# Tuning a nanobody against a DUF4325 protein

The target is a DUF4325 domain-containing protein from Bacteroidota, and the sequence used here may be just one domain of it. The binding site is mostly helical, mixing hydrophobic side chains with charged ones.

Target sequence: MTINFSHFGTHLGTRFLGETVRKDIEQALVIEALVVFDFSGVEFISHSFADECFGKLLLSMKIEELKSKTTFKDASILVKRTIAFALKERLLQLETA

Starting nanobody: EVQLVESGGGLVQPGRSLTLSCAASGFTFENYMMTWYRQAPGKQRELVAFIYDESASYADSVKGRFTISRDNAKNSIYLQMNSLRPEDTALYYCAAQEEEEFLRYGDKIYWGQGTQVTVSS

Predicted starting complex, target first:
């Protein structure tokens, strides 16, 4: 299954949008063996979007499980850096909780 | 050949400061997420701080006391540790994960050997 992020815009910046997409991801991960995150046409994501959409996935699953069920397509280096930072920051917080 | 070498550990009194260094070779670490971990005797290894690009984040227990920094010209990262407490006593590790590999299943983490920090009266 492929989630095409450009369907939500070229600049993904809000926690509301991040939560909406995260719920779609969570549902897809229940059903599908692999979810593809397609960032073709996405120019920018905010830290808030990245945390709400991807970081908060770690509240319900381990990062190794997430990585085993997902892959990224056509994400810029900047987009990937923003997502990686959000995930690592959540890992840091979960280890201290 | 990727290598990470920590230095700067030692025995210090509570309230004093130390600076840890991690020198990298075999790669240019500007494309890596660089992390300090620590492990106290009988405890699980815990994240202390990480730096990625120009941004850093810290565990709550060290915020305001520790500062991570990087010097790309020296291929090194540092951990400035101020106001040290006995609970900061641990073996401190430097780790590197390539940014493009961090999001991939089975990504490789490179580890240093560690440097001991002991905070005691």
């Amino acid at each position: 299954m492929t989630i095409n992020f450009s369907h939500f815009g070229t600049h993904l910046g809000t926690r509301f949008l991040g939560e909406t997409v995260r719920k779609d991801i969570e549902q897809a991960l229940v059903i599908e063996a692999l979810v593809v995150f397609d960032f073709s046409g996405v120019e920018f994501i905010s830290h808030s979007f990245a945390d709400e959409c991807f970081g908060k996935l770690l509240l319900s699953m381990k990062i190794e499980e997430l990585k085993s069920k997902t892959t990224f397509k056509d994400a810029s280096i900047l987009v990937k850096r923003t997502i990686a930072f959000a995930l690592k920051e959540r890992l840091l917080q979960l280890e201290t909780a | 050949e990727v290598q990470l070498v920590e230095s700067g550990g030692g025995l210090v009194q509570p309230g004093r400061s130390l600076t840890l260094s991690c020198a990298a070779s075999g790669f240019t670490f500007e494309n890596y997420m660089m992390t300090w971990y620590r492990q106290a005797p009988g405890k699980q290894r815990e994240l202390v701080a990480f730096i990625y690009d120009e941004s850093a984040s810290y565990a709550d227990s060290v915020k305001g006391r520790f500062t991570i920094s990087r010097d790309n010209a020296k291929n090194s990262i540092y951990l400035q540790m101020n106001s040290l407490r006995p609970e900061d006593t641990a073996l401190y590790y430097c780790a590197a994960q390539e940014e493009e590999e961090f999001l991939r299943y089975g990504d490789k983490i490179y580890w240093g050997q560690g440097t001991q920090v002991t905070v005691s009266s």

Residues are numbered sequentially along each chain, not by an antibody scheme. Every structure and every effect on binding comes from a computer model's assessment of the interface, and nothing is measured.

In the starting model, the nanobody's second binding loop, CDR2, lies against target F85, K88, E89 and L92, while CDR3 reaches from target R81 across to K67. CDR1 and the framework also touch target K88. Each round mutates the working design, meaning the best nanobody so far.

## CDR2 and the surroundings of target K88

Round 1: what does F50->Y do? Nanobody F50, in CDR2, rests against target F85, K88, E89 and L92.

Result: Predicted affinity falls sharply, and F50 stays. The model cannot place the variant with confidence. Tyrosine adds only a hydroxyl, which suggests there is little room here, or no partner for a buried polar group.

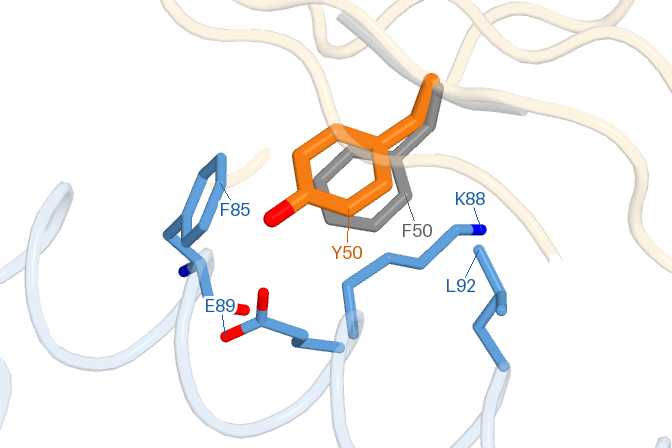
F50->Y laid onto the earlier design's pose, with the old side chain gray, the new one orange and target F85, K88, E89 and L92 blue. Here and below, any dashes link polar atoms that lie close in one sampled model; only those that persist from model to model count as bonds in the text.

Round 2: how does Y58->P fare? This CDR2 tyrosine only grazes target L92.

Result: The modelled interaction gets weaker, so the mutation is dropped. Proline grazes the same residue, and nanobody F102 gains contact with target L91. These contacts do not explain the loss.

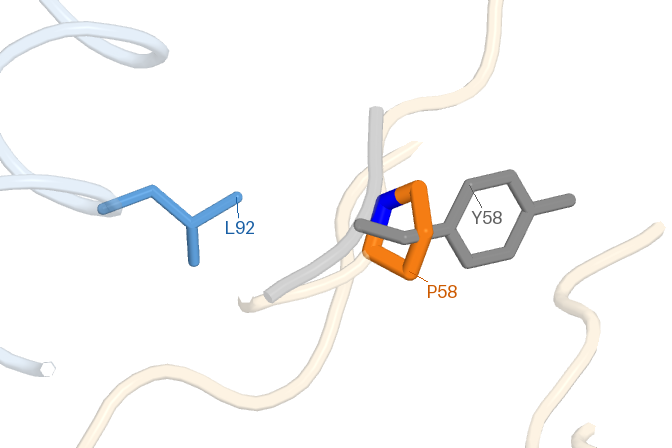
Y58->P beside target L92.

Round 3: what about T35->Y in CDR1? The threonine touches target K88 and hydrogen-bonds to it.

Result: The mutation is predicted to destabilize the complex and is not kept. Tyrosine still touches target K88, but the lysine loses its hydrogen bonds to both position 35 and nanobody Q97. The larger ring probably disrupts the polar arrangement around it.

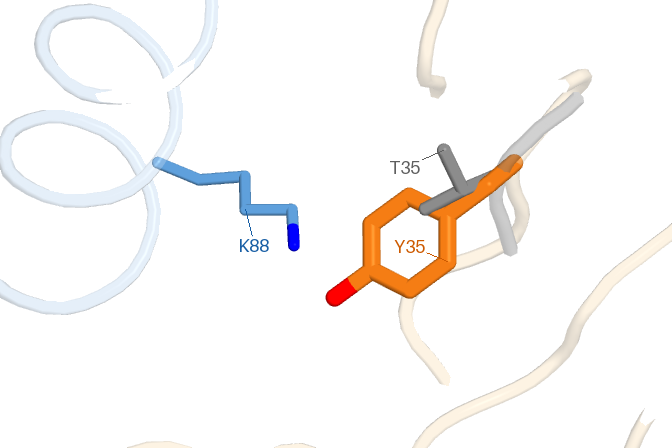
T35->Y beside target K88.

Round 4: what happens with F50->L? It replaces the ring that lies against target F85, K88, E89 and L92.

Result: By the model, the variant is far less likely to bind, and it is set aside. No reliable pose emerges. Leucine is also hydrophobic, so the size and flat shape of phenylalanine seem to matter.

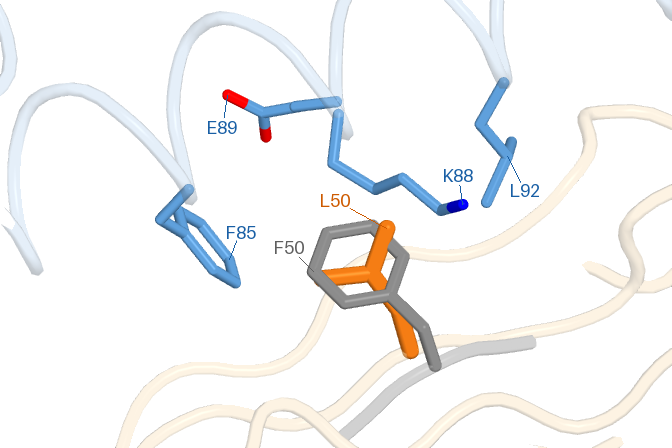
F50->L among target F85, K88, E89 and L92.

## CDR3 near target K67, and the loops along the helix

Round 5: how does R104->Y affect the complex? This CDR3 arginine makes only glancing contact with target K67.

Result: Predicted affinity falls, and R104 remains. The tyrosine reaches target F72, but nanobody T35, L47 and Y105 lose their packing against target K88, L91 and K67, respectively. The new contact may come at the expense of the wider fit.

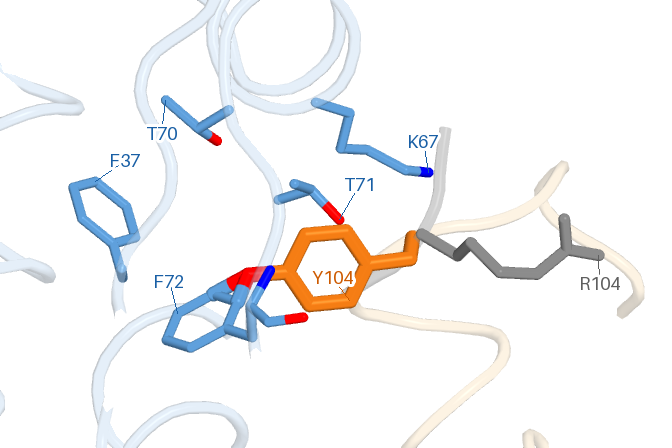
R104->Y with target F37, K67, T70, T71 and F72.

Round 6: what do M33->W and F50->Y do together? In CDR1, M33 touches target A84 and K88, while nanobody F50 meets target F85, K88, E89 and L92.

Result: The pair is predicted to destabilize the complex severely, and neither is kept. The model finds no convincing arrangement. F50->Y does similar damage alone, so this says little about the tryptophan.

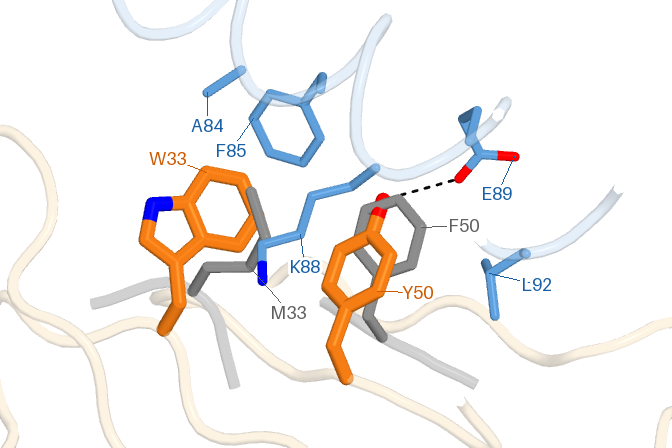
M33->W and F50->Y with target A84, F85, K88, E89 and L92.

Round 7: what follows from Y105->P? This CDR3 tyrosine leans on target K67 and S68.

Result: The modelled interaction gets stronger, and P105 joins the working design. Proline keeps only the contact with target K67. Elsewhere, target R81 gains a hydrogen bond with nanobody N31 and switches its salt bridge from nanobody E99 to D53, while the nanobody's F102 backbone loses its hydrogen bond to target K67. Proline restricts the backbone and may settle the loop into a better overall fit.

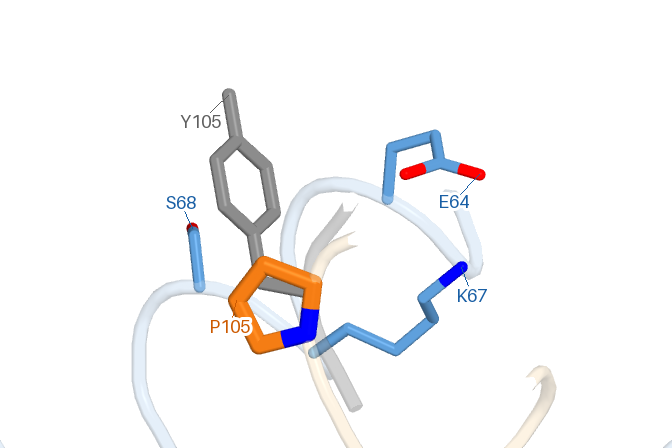
Y105->P near target E64, K67 and S68.

## CDR2 from target E89 to R81

Round 8: what does S57->L change? This CDR2 serine sits against target E89 and hydrogen-bonds to it.

Result: Predicted affinity drops steeply, so serine stays. The variant has no dependable pose. Leucine's side chain cannot make that hydrogen bond and would probably press hydrophobic bulk against a charged group.

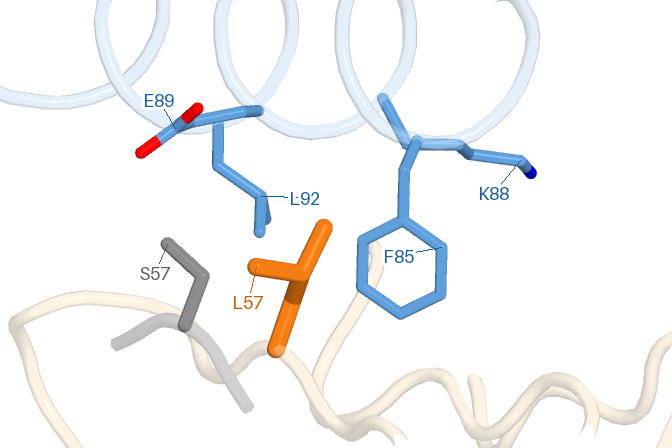
S57->L with target F85, K88, E89 and L92.

Round 9: how do Y52->F and P105->A fare as a pair? In CDR2, Y52 touches target R81 and F85, and in CDR3, P105 touches target K67.

Result: The model rates this variant less likely to bind, and both mutations are discarded. The new side chains keep the same partners, though contacts shift elsewhere, with nanobody L47 losing a backbone hydrogen bond to target E95. Losing proline's rigidity is a plausible cause, but the two effects cannot be separated.

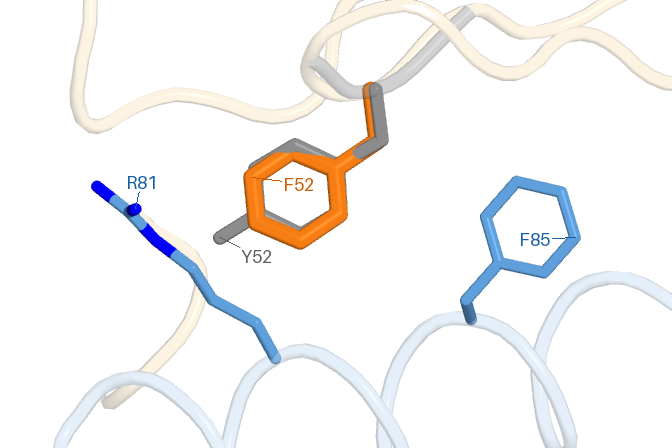
Y52->F beside target R81 and F85.

Round 10: what about S57->Y? The serine being replaced is again the one hydrogen-bonded to target E89.

Result: The modelled interaction gets much weaker, and the working design is unchanged. No trustworthy pose is found. Tyrosine has a hydroxyl too, but its long, rigid side chain probably cannot put it where serine does.

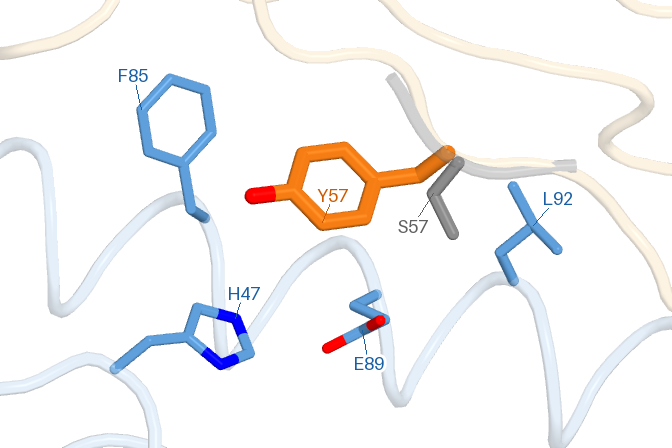
S57->Y with target H47, F85, E89 and L92.

Round 11: what happens with Y52->I? The tyrosine lies against target R81 and F85.

Result: The mutation is predicted to stabilize the complex, and I52 is carried forward with P105. Isoleucine keeps both partners and adds target A84, which nanobody M33 releases. Nanobody E99 regains its salt bridge to target R81 as nanobody N31 loses its hydrogen bond there, and the backbone bond from nanobody F102 to target K67 returns. A compact, branched side chain may sit better on this helix than a ring.

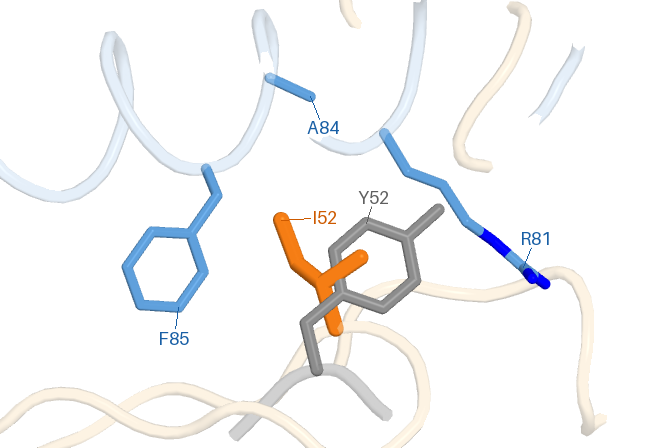
Y52->I with target R81, A84 and F85.

## The loops around target R81

Round 12: what does N31->D do? This CDR1 asparagine now only brushes target R81.

Result: Predicted affinity is about the same, so the mutation is not adopted. The aspartate makes no lasting contact with the target, so being near an opposite charge does not guarantee a salt bridge.

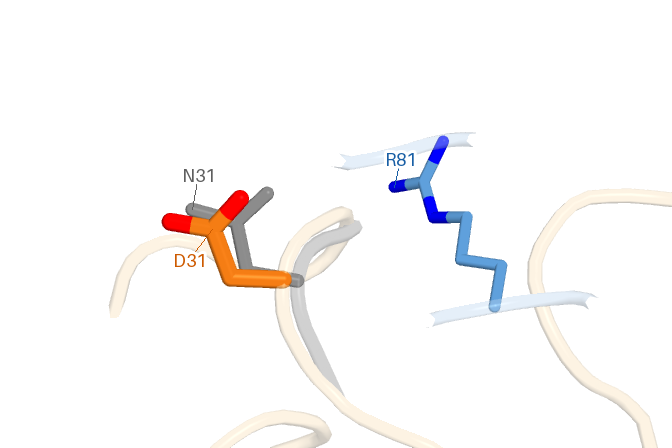
N31->D near target R81.

Round 13: how does D53->T fare? This CDR2 aspartate touches target R81 and forms a salt bridge with it.

Result: The modelled interaction holds roughly steady, and D53 stays. Threonine touches the arginine without the salt bridge, and nanobody E100 picks up target I77. The bridge may be dispensable because nanobody E99 also pairs with that arginine.

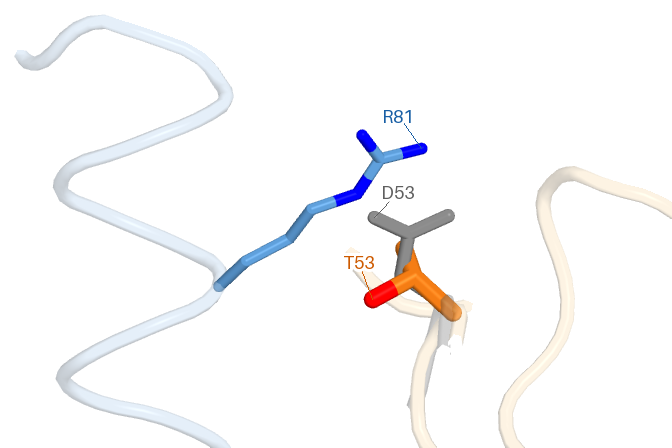
D53->T beside target R81.

Round 14: what comes of combining N31->D with E99->I? Nanobody N31 skims target R81, while E99, in CDR3, lies against it in a salt bridge.

Result: Predicted affinity rises, and both mutations enter the working design. Nanobody D31 now forms a salt bridge with target R81, and I99 rests against that arginine, while nanobody I52 and D53 stop packing against it. Since N31->D alone is neutral, the gain appears to need E99->I, by itself or in partnership. Isoleucine may cover the arginine's hydrocarbon stem and free its charged tip for the aspartate.

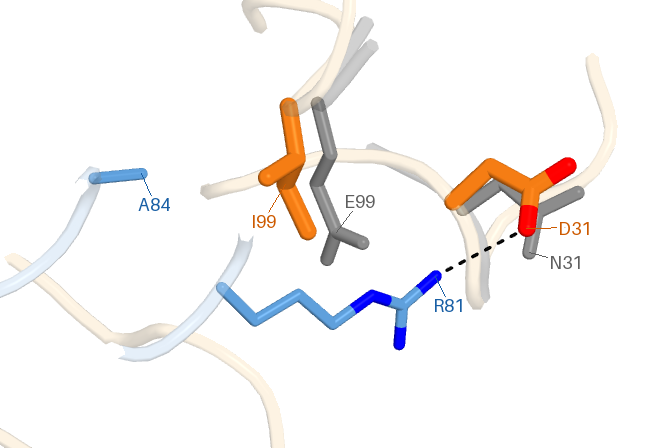
N31->D and E99->I with target R81 and A84.

## CDR2 and CDR3 across the helical face

Round 15: what does A56->Y change? This CDR2 alanine is scarcely in contact with target F85.

Result: By the model, the variant is about as likely to bind, and alanine is retained. Tyrosine hardly engages target F85 either, though nanobody L47 gains contact with target E95. Position 56 probably points largely away from the interface.

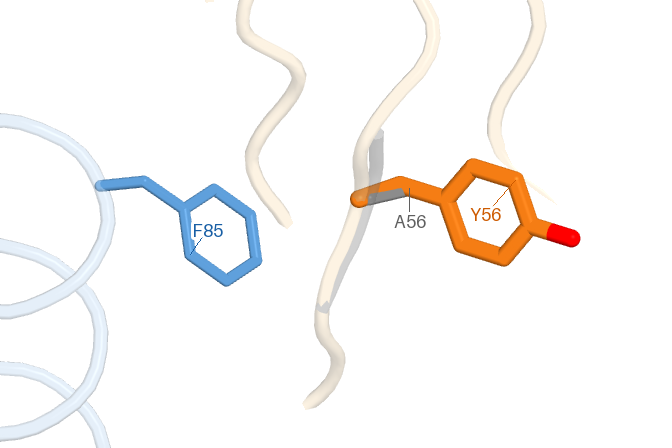
A56->Y near target F85.

Round 16: what about F50->Q? The phenylalanine still contacts target F85, K88, E89 and L92.

Result: Predicted affinity falls a long way, so F50 is kept. Glutamine holds on to target K88 and L92 but loses F85 and E89, and nanobody S57 no longer hydrogen-bonds to target E89. A slim polar chain apparently cannot fill the ring's place.

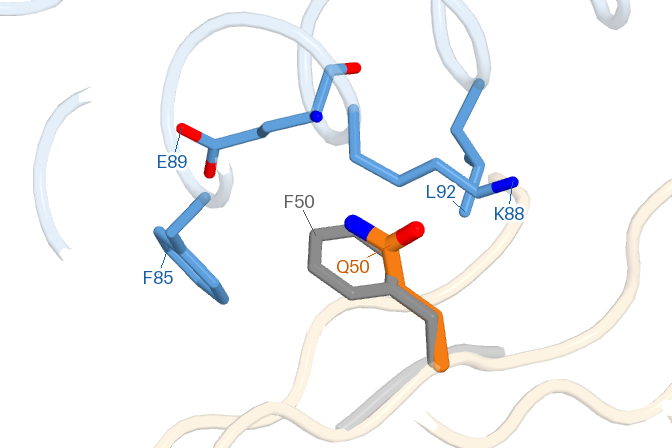
F50->Q among target F85, K88, E89 and L92.

Round 17: how do A59->D and R104->W act together? In CDR2, A59 grazes target L92, and in CDR3, R104 grazes target K67.

Result: The modelled interaction gets far weaker, and neither is adopted. Nanobody D59 reaches target T96, nanobody W104 reaches target T71, and more packing appears elsewhere, so the contacts do not explain the drop. Both variants with an aromatic residue at 104 lose ground, but here the aspartate could also be responsible.

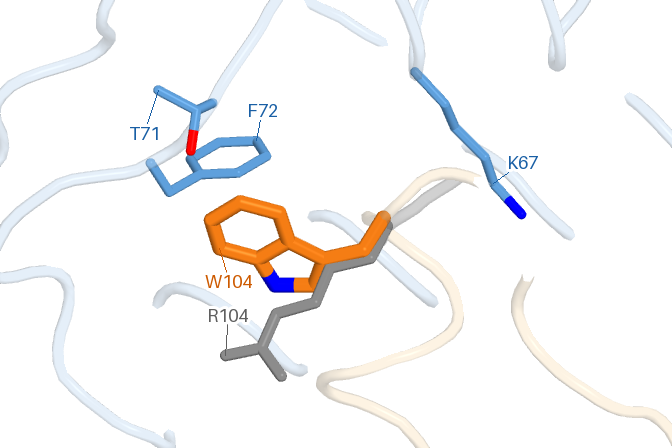
R104->W with target K67, T71 and F72.

Round 18: what do S57->K and F102->Y do? Nanobody S57 hydrogen-bonds to target E89. In CDR3, F102 nestles among target I63, A84, L87, K88 and L91, with its backbone hydrogen-bonded to target K67.

Result: The pair is predicted to destabilize the complex and is left out. The lysine forms a salt bridge with target E89 and touches target F85. The tyrosine keeps the backbone bond but loses target L87 and L91. Its hydroxyl may suit that hydrophobic patch poorly, though neither mutation is tested alone.

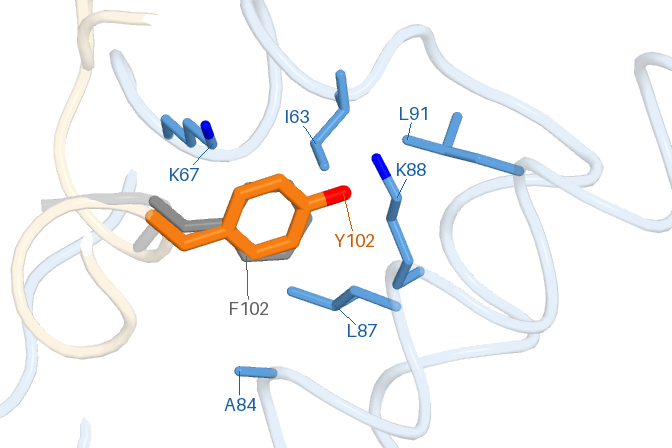
F102->Y with target I63, K67, A84, L87, K88 and L91.

## The whole interface

The best design is the one from round 14, carrying N31->D, Y52->I, E99->I and Y105->P. Its predicted affinity is far above that of the start, and the model is confident in its interface.

Final nanobody: EVQLVESGGGLVQPGRSLTLSCAASGFTFEDYMMTWYRQAPGKQRELVAFIIDESASYADSVKGRFTISRDNAKNSIYLQMNSLRPEDTALYYCAAQEIEEFLRPGDKIYWGQGTQVTVSS

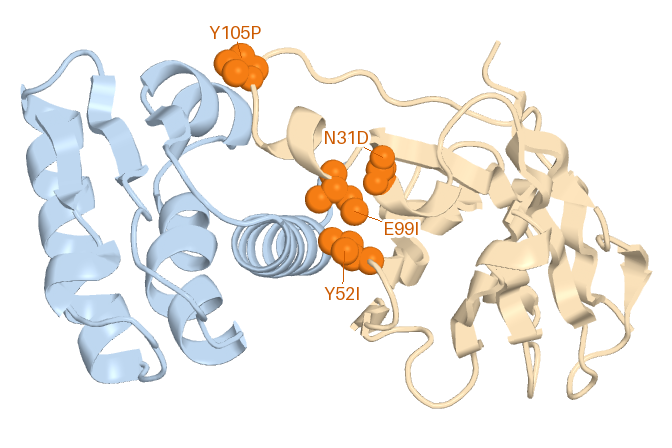
The final complex, with the target pale blue, the nanobody pale orange and the side chains that differ from the start as orange spheres.

The predictions favor a binder that surrounds target K88, with nanobody F50 and F102 packed against it and Y37 and Q97 supplying hydrogen bonds. The case for phenylalanine is strongest at 50, where tyrosine, leucine and glutamine all sharply lower predicted affinity. At 102 it rests on the contacts and one paired mutation. The model also prefers small polar residues nearby: threonine at 35, and serine at 57 facing target E89.

Around target R81, the favored combination is aspartate at 31 for charge pairing and isoleucine at 99 for packing, with either aspartate or threonine tolerated at 53 when tested alongside E99. Isoleucine at 52 suits target A84 and F85, and proline at 105 suits the loop beside target K67.

The predictions argue against tyrosine at 35, leucine or tyrosine at 57, proline at 58 and probably aromatic residues at 104. Extra contacts at the edge of the site do not reliably strengthen the modelled interaction, so preserving the fit around target K88 comes first.